Substitutions in a nanobody designed against ribosomal protein bL17

The target is the bacterial large ribosomal subunit protein bL17: MPTPRRAPRFGGSAAHQRLLLANMAASLFAAEGIVTTEAKAKALRPVAEKLITKAKKAHGSEDGSARRVHLMRQIQGYLGDSEMTAKLVKEVAPRYAQRNGGYIRILKLGTRQGDAAPMARIELV

The starting nanobody, numbered sequentially along its chain, is: EVQLVESGGGLVQPGRSLTLSCAASGFTVGDYWVGWYRQAPGKQRELVALIYGGDTLYADSVKGRFTISRDNAKNSIYLQMNSLRPEDTALYYCAKEGSDPNRPGIITLGYWGQGTQVTVSS

Here is the predicted structure of the unmutated complex.
């Protein structure tokens, strides 16, 4: 049973928000950049950076080790997508071997004309 | 297959105007988010403008100067660029939404044309 949150940031329960963020993270890593509301982009950035950090640790761990298995399970448990988990560890994370944080950039796009929602592009650096 | 062909680029003086065109084939432009990216030498590709239905989105750097539009009958999109600045110098690419067009609140862009060069200088 999800507990009530202090305030829903973009609707729904904590479980719904977590699923939405997981789906957005998968889309971000697949396309390496997405456009969404500014609120969703800001919520996604820390999630995506933590996933990249875990993927870097998994990439640096020996094949078959308990540490690598544990890290891969954590990433897979969040994303729910084994293909994207593999891409993140094998293709995305190595790009950031020499960087600690700062993997994600948010660029404002102004407001949607219909509902005036602030929009942004969130992308891998 | 999906093709996007940009045209209308050229050399213009600062403060002048230019209209870019993108002819699309292999899909109906009205059914997807479509728009423009640009890339200056040595810089990352930057999203410029997007359109879908009645919604348009602009990067802050071009807001008020650039206008994106769509002609469904010609299956084409356009970028009207006014008050051009040297900083607008770039290769301009047309782009189409690539995956999960029904995923709410998320726009993923794929499919890029060959680009058309815009150079703004004295």
């Amino acid at each position: 049973m999800p507990t009530p949150r202090r305030a829903p940031r973009f609707g729904g329960s904590a479980a719904h928000q977590r699923l939405l963020l997981a789906n957005m993270a998968a889309s971000l890593f697949a396309a390496e950049g997405i456009v969404t509301t500014e609120a969703k982009a800001k919520a996604l950035r820390p999630v995506a950076e933590k996933l990249i950090t875990k993927a870097k640790k998994a990439h640096g761990s020996e094949d078959g080790s308990a540490r690598r298995v544990h890290l891969m399970r954590q990433i897979q448990g969040y994303l729910g997508d084994s293909e994207m988990t593999a891409k993140l560890v094998k293709e995305v994370a190595p790009r950031y071997a020499q960087r600690n944080g700062g993997y994600i950039r948010i660029l404002k796009l102004g407001t949607r004309q219909g509902d005036a929602a602030p929009m942004a592009r969130i992308e891998l650096v | 297959e999906v093709q996007l062909v940009e045209s209308g680029g050229g050399l213009v003086q600062p403060g002048r105007s230019l209209t870019l065109s993108c002819a699309a084939s292999g899909f109906t432009v009205g059914d997807y988010w479509v728009g423009w990216y640009r890339q200056a030498p040595g810089k990352q590709r930057e999203l410029v403008a997007l359109i879908y239905g009645g919604d348009t989105l602009y990067a802050d750097s071009v807001k008020g100067r650039f206008t994106i539009s769509r002609d469904n009958a010609k299956n084409s999109i356009y970028l009207q660029m006014n008050s051009l600045r040297p900083e607008d110098t770039a290769l301009y690419y047309c782009a189409k939404e690539g995956s999960d067009p029904n995923r709410p609140g998320i726009i993923t862009l794929g499919y890029w044309g060959q680009g058309t060069q815009v150079t703004v200088s004295s």

All structures and effects are computed, with each outcome judged from a predicted interface rather than an assay.

In round 1, the Asp55→Thr variant is predicted to bind better than the starting baseline. Both residues at this CDR2 position rest against target Arg112, but threonine adds a hydrogen bond to the backbone of target Gln113, which may explain the gain. Meanwhile, binder Arg103 loses its hydrogen bond to target Ser27, and binder Thr108 its packing against target Ala31 and Ile34. Thr55 is carried forward.

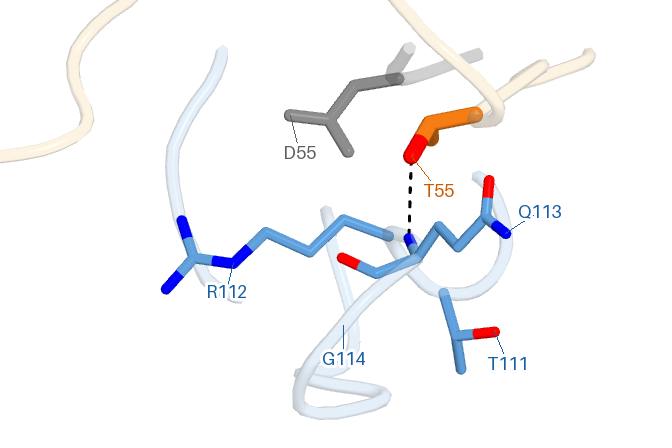
Asp55→Thr is shown with the old side chain in gray, the new one in orange, and target Thr111, Arg112, Gln113 and Gly114 in blue. Throughout, dashed lines are the polar contacts of just the one model drawn; the text goes by what most predictions agree on, which may be fewer bonds.

In round 2, the effect of Thr55→Tyr on modelled binding is strongly detrimental. The variant cannot be placed reliably on the target, so its contacts are unknown. The aromatic ring may be too bulky to preserve threonine's fit beside target Arg112 and Gln113. Thr55 stays.

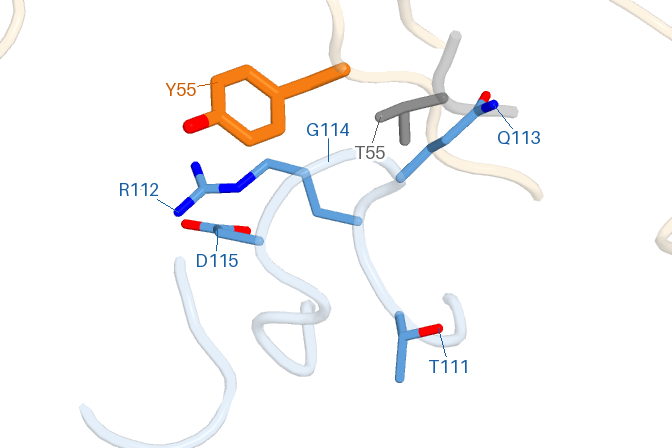
Thr55→Tyr is shown with target residues Thr111 through Asp115.

With Asn102→Thr in round 3, the binder is expected to bind far less tightly. Asn102, in CDR3, only grazes target Asn23, yet its replacement leaves no well-defined complex. So marginal a contact does not explain the loss. Asn102 is retained.

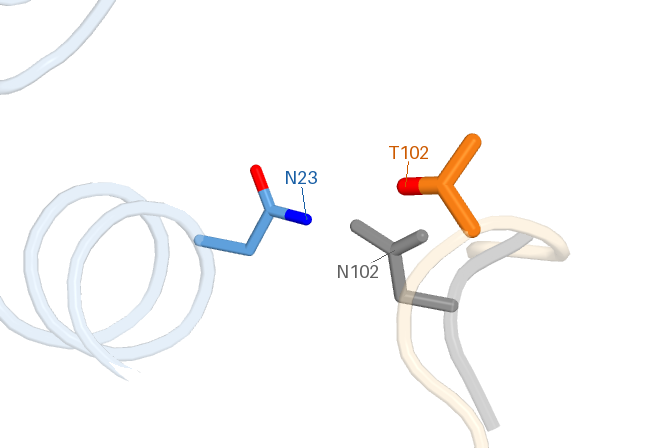
Asn102→Thr is shown with target Asn23.

Introducing Gly54→Ser in round 4 sharply lowers predicted affinity. The backbone of this CDR2 glycine hydrogen-bonds to target Gln113, whereas the serine variant has no dependable placement. Glycine allows backbone angles that other residues disfavor, and the loop may need them to make this bond. The baseline is unchanged.

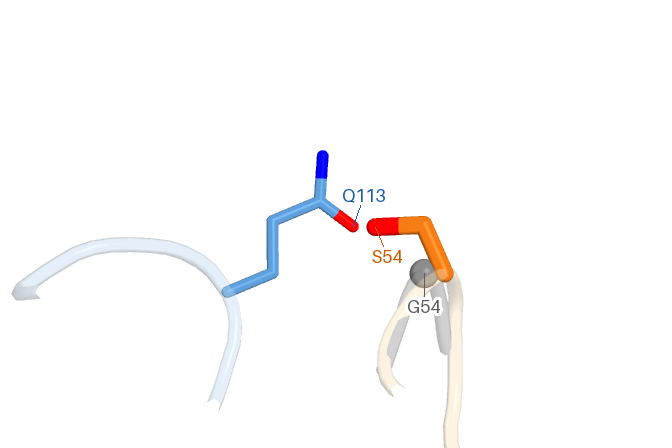
Gly54→Ser is overlaid on the earlier design's pose, with target Gln113.

Next to the baseline, the Asn102→Arg variant of round 5 is predicted to bind much worse. A long, charged side chain replaces the amide that brushes target Asn23, and the binding mode becomes uncertain. Since both threonine and arginine fare badly, asparagine may help shape CDR3, and it is kept.

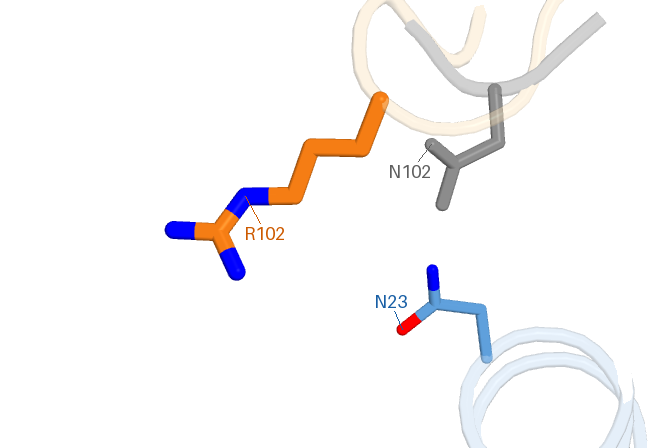
Asn102→Arg is overlaid on the earlier design's pose, with target Asn23.

In round 6, Ile107→Met has a strongly unfavorable effect on computed binding. Ile107, in CDR3, lies against Val35 in a target strand, and their backbones share a hydrogen bond. The variant gives no trustworthy complex. Flexible, unbranched methionine may support this strand-like pairing less well, and it is not adopted.

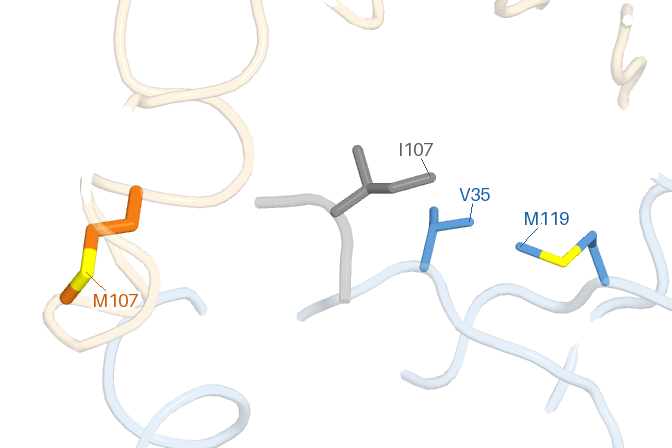
Ile107→Met is overlaid on the earlier design's pose, with target Val35 and Met119.

With Gly105→Ser in round 7, much weaker binding is expected. Gly105, in CDR3, lightly contacts target Val35 and Thr36, while the variant's position on the target is unresolved. Even a small side chain might crowd this approach or alter the loop's turn. Gly105 remains.

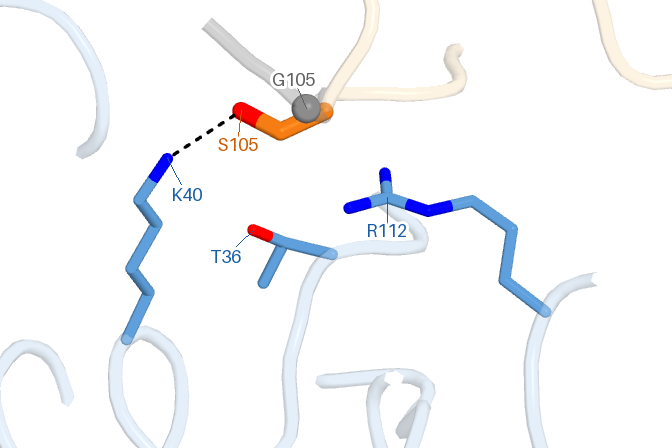
Gly105→Ser is shown with target Thr36, Lys40 and Arg112.

Introducing Thr55→Gln in round 8 greatly reduces modelled affinity, and no reliable arrangement emerges. Glutamine can form hydrogen bonds, but its longer reach may be ill suited to the target Gln113 backbone that threonine engages. Taken with aspartate and tyrosine, this suggests a preference for a short, neutral, polar residue. Thr55 is kept.

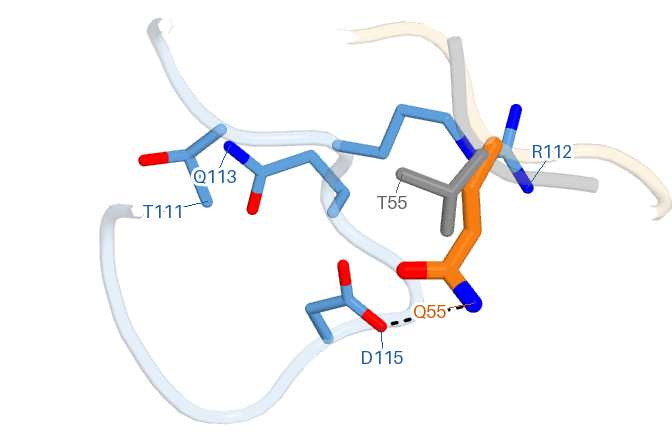
Thr55→Gln is shown with target Thr111, Arg112, Gln113 and Asp115.

Relative to the baseline, the Ile107→Val variant of round 9 is predicted to bind far worse. Valine keeps isoleucine's β-branch but is one carbon smaller, and its contacts cannot be assigned with confidence. Alongside the methionine result, this suggests that the fit against target Val35 depends on both size and branching. Ile107 stays.

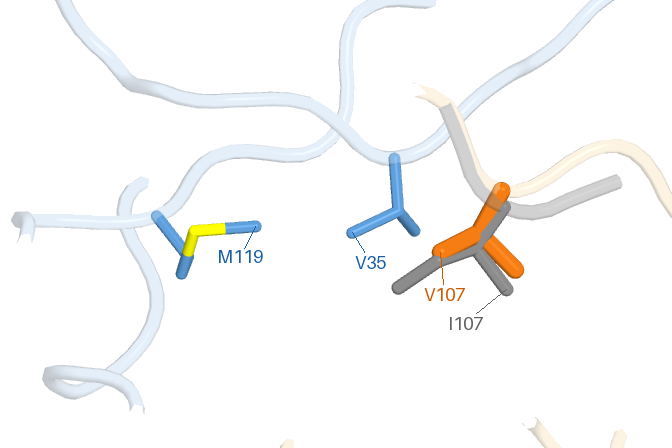
Ile107→Val is shown with target Val35 and Met119.

In round 10, the computed effect of Glu97→Phe on binding is highly detrimental. Glu97, at the base of CDR3, has no persistent target contact, yet the variant lacks a credible docked position. The contacts offer no explanation, although the ring might disturb the loop's own packing. The substitution is dropped.

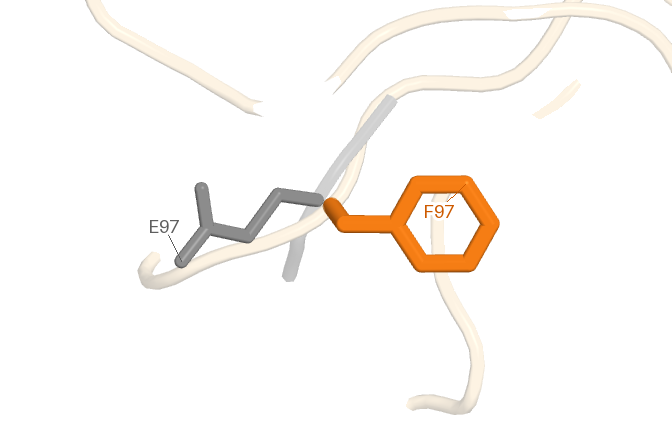
Glu97→Phe is overlaid on the earlier design's pose, with no target residue near enough to draw.

With Arg103→Leu in round 11, the binder is expected to bind more tightly. In the baseline, this CDR3 arginine has no stable partner on the target. Leucine settles against Asn23 and Met24 on a target helix, and binder Ile106 gains packing against target Thr36. A compact hydrophobic side chain plausibly suits the surface around the methionine better than a mobile, charged one. Leu103 joins Thr55 in the baseline.

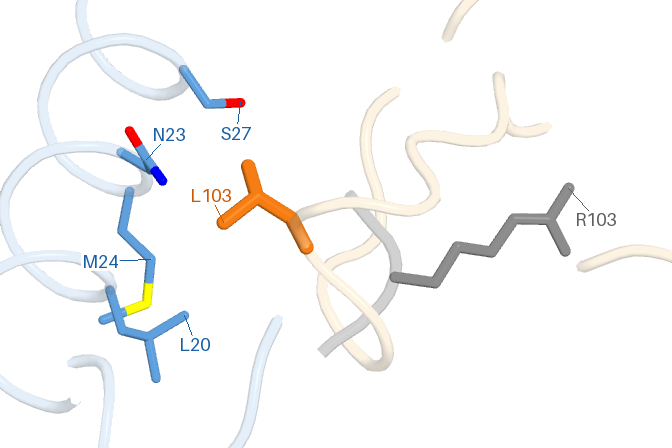
Arg103→Leu is shown with target Leu20, Asn23, Met24 and Ser27.

Introducing Leu57→Met in round 12 steeply lowers predicted affinity. Leu57, in CDR2, nestles against target Leu109, Gly110 and Met119, whereas the variant cannot be positioned with any certainty. Both side chains are hydrophobic and similar in size, so leucine's branched shape probably matters. Leu57 is retained.

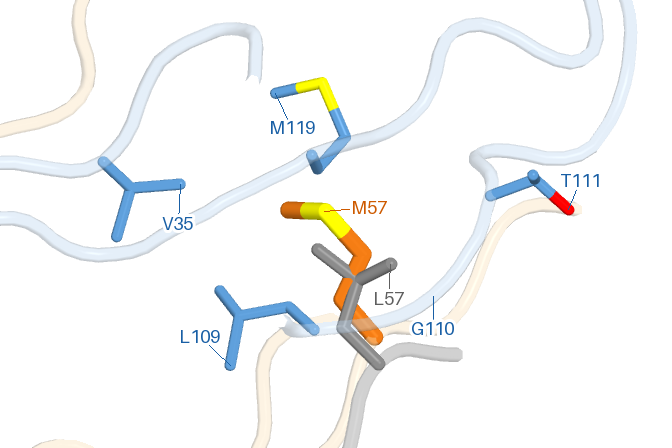
Leu57→Met is shown with target Val35, Leu109, Gly110, Thr111 and Met119.

Next to the baseline, the Asp31→Ser variant of round 13 is predicted to bind about equally well. Neither residue at this CDR1 position makes a lasting target contact, consistent with the charge here mattering little. The baseline keeps Asp31.

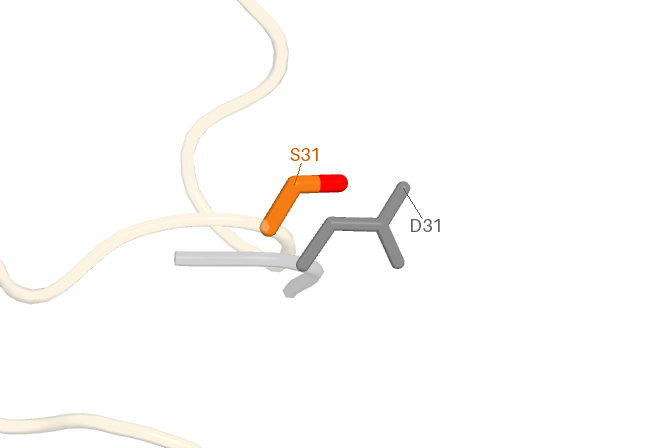
Asp31→Ser is shown with no target residue close enough to draw.

In round 14, the effect of Gly98→Arg on modelled binding is favorable. Neither glycine nor arginine at this CDR3 position engages the target consistently, so direct contacts do not account for the gain. An indirect effect, such as reduced loop flexibility, is possible. Arg98 is carried forward.

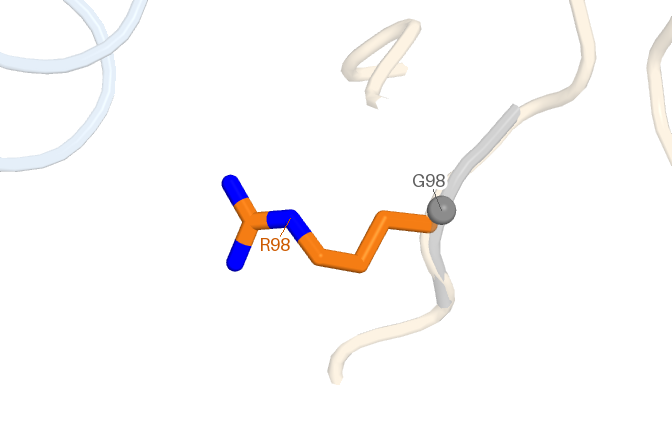
Gly98→Arg is shown with no target residue within drawing range.

With Thr55→Tyr in round 15, now in a baseline containing Arg98 and Leu103, the binder is expected to bind far less tightly. Tyrosine still leans on target Arg112 but lacks threonine's hydrogen bond to the target Gln113 backbone. Binder Gly54 also loses its bond to target Gln113, and binder Tyr58 its backbone pairing with target Leu109, suggesting that the ring displaces this stretch of CDR2. New packing between binder framework residue Gln44 and target Val125 does not make up the difference, and Thr55 stays.

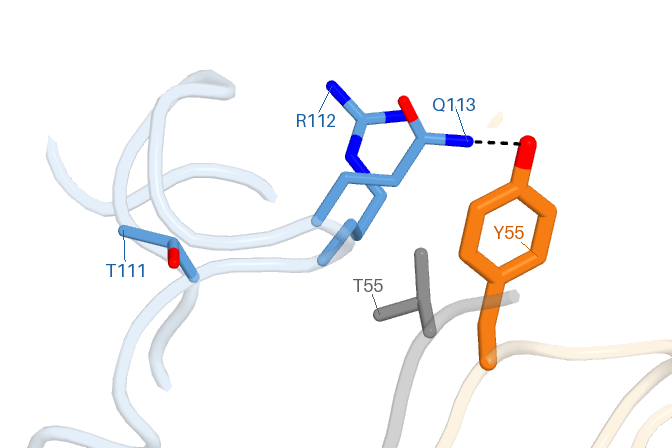
Thr55→Tyr is shown with target Thr111, Arg112 and Gln113.

The best design overall combines Asp55→Thr, Gly98→Arg and Arg103→Leu. It is predicted to bind far better than the start, with a confidently modelled interface.

Its sequence is: EVQLVESGGGLVQPGRSLTLSCAASGFTVGDYWVGWYRQAPGKQRELVALIYGGTTLYADSVKGRFTISRDNAKNSIYLQMNSLRPEDTALYYCAKERSDPNLPGIITLGYWGQGTQVTVSS

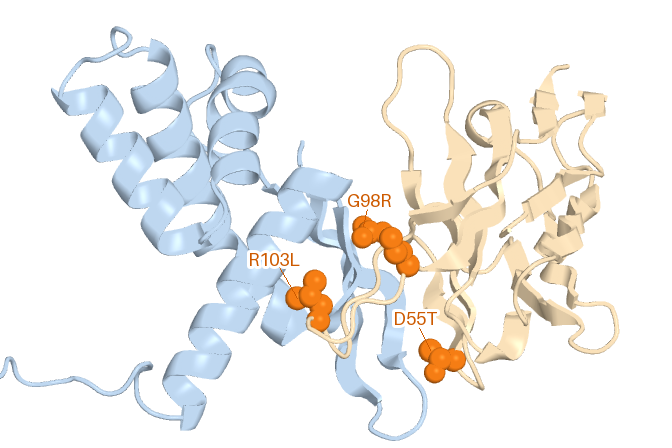
The whole final complex is shown with the target in pale blue, the binder in pale orange and the side chains that differ from the start as orange spheres.

The predictions favor a binder that meets bL17 with closely fitted hydrophobic side chains and hydrogen bonds to its backbone. In CDR3, this means branched aliphatic residues: Leu103 against target Asn23 and Met24, Ile106 against target Met24, Ile34 and Thr36, and Ile107 paired with target Val35. Beside them, binder Thr108 hydrogen-bonds to target Ser27.

In CDR2, the predictions favor glycine at position 54 and a short, neutral threonine at 55, both bonding to target Gln113. Leucine at 57 covers target Leu109, Gly110 and Met119, while the backbone of binder Tyr58 pairs with target Leu109. In the framework, Gln44 hydrogen-bonds to target Arg105 and Leu124, and Leu47 lies against target Leu109 and Arg121, although neither position is varied here. Arg98 is also favored, despite having no steady partner.

The changes to avoid, according to the predictions, are long or bulky residues at binder position 55, even a side chain as small as serine's at Gly54 or Gly105, and seemingly conservative hydrophobic swaps at Leu57 or Ile107. Binder Glu97 and Asn102 also call for caution, since having little contact with the target does not make a residue safe to replace.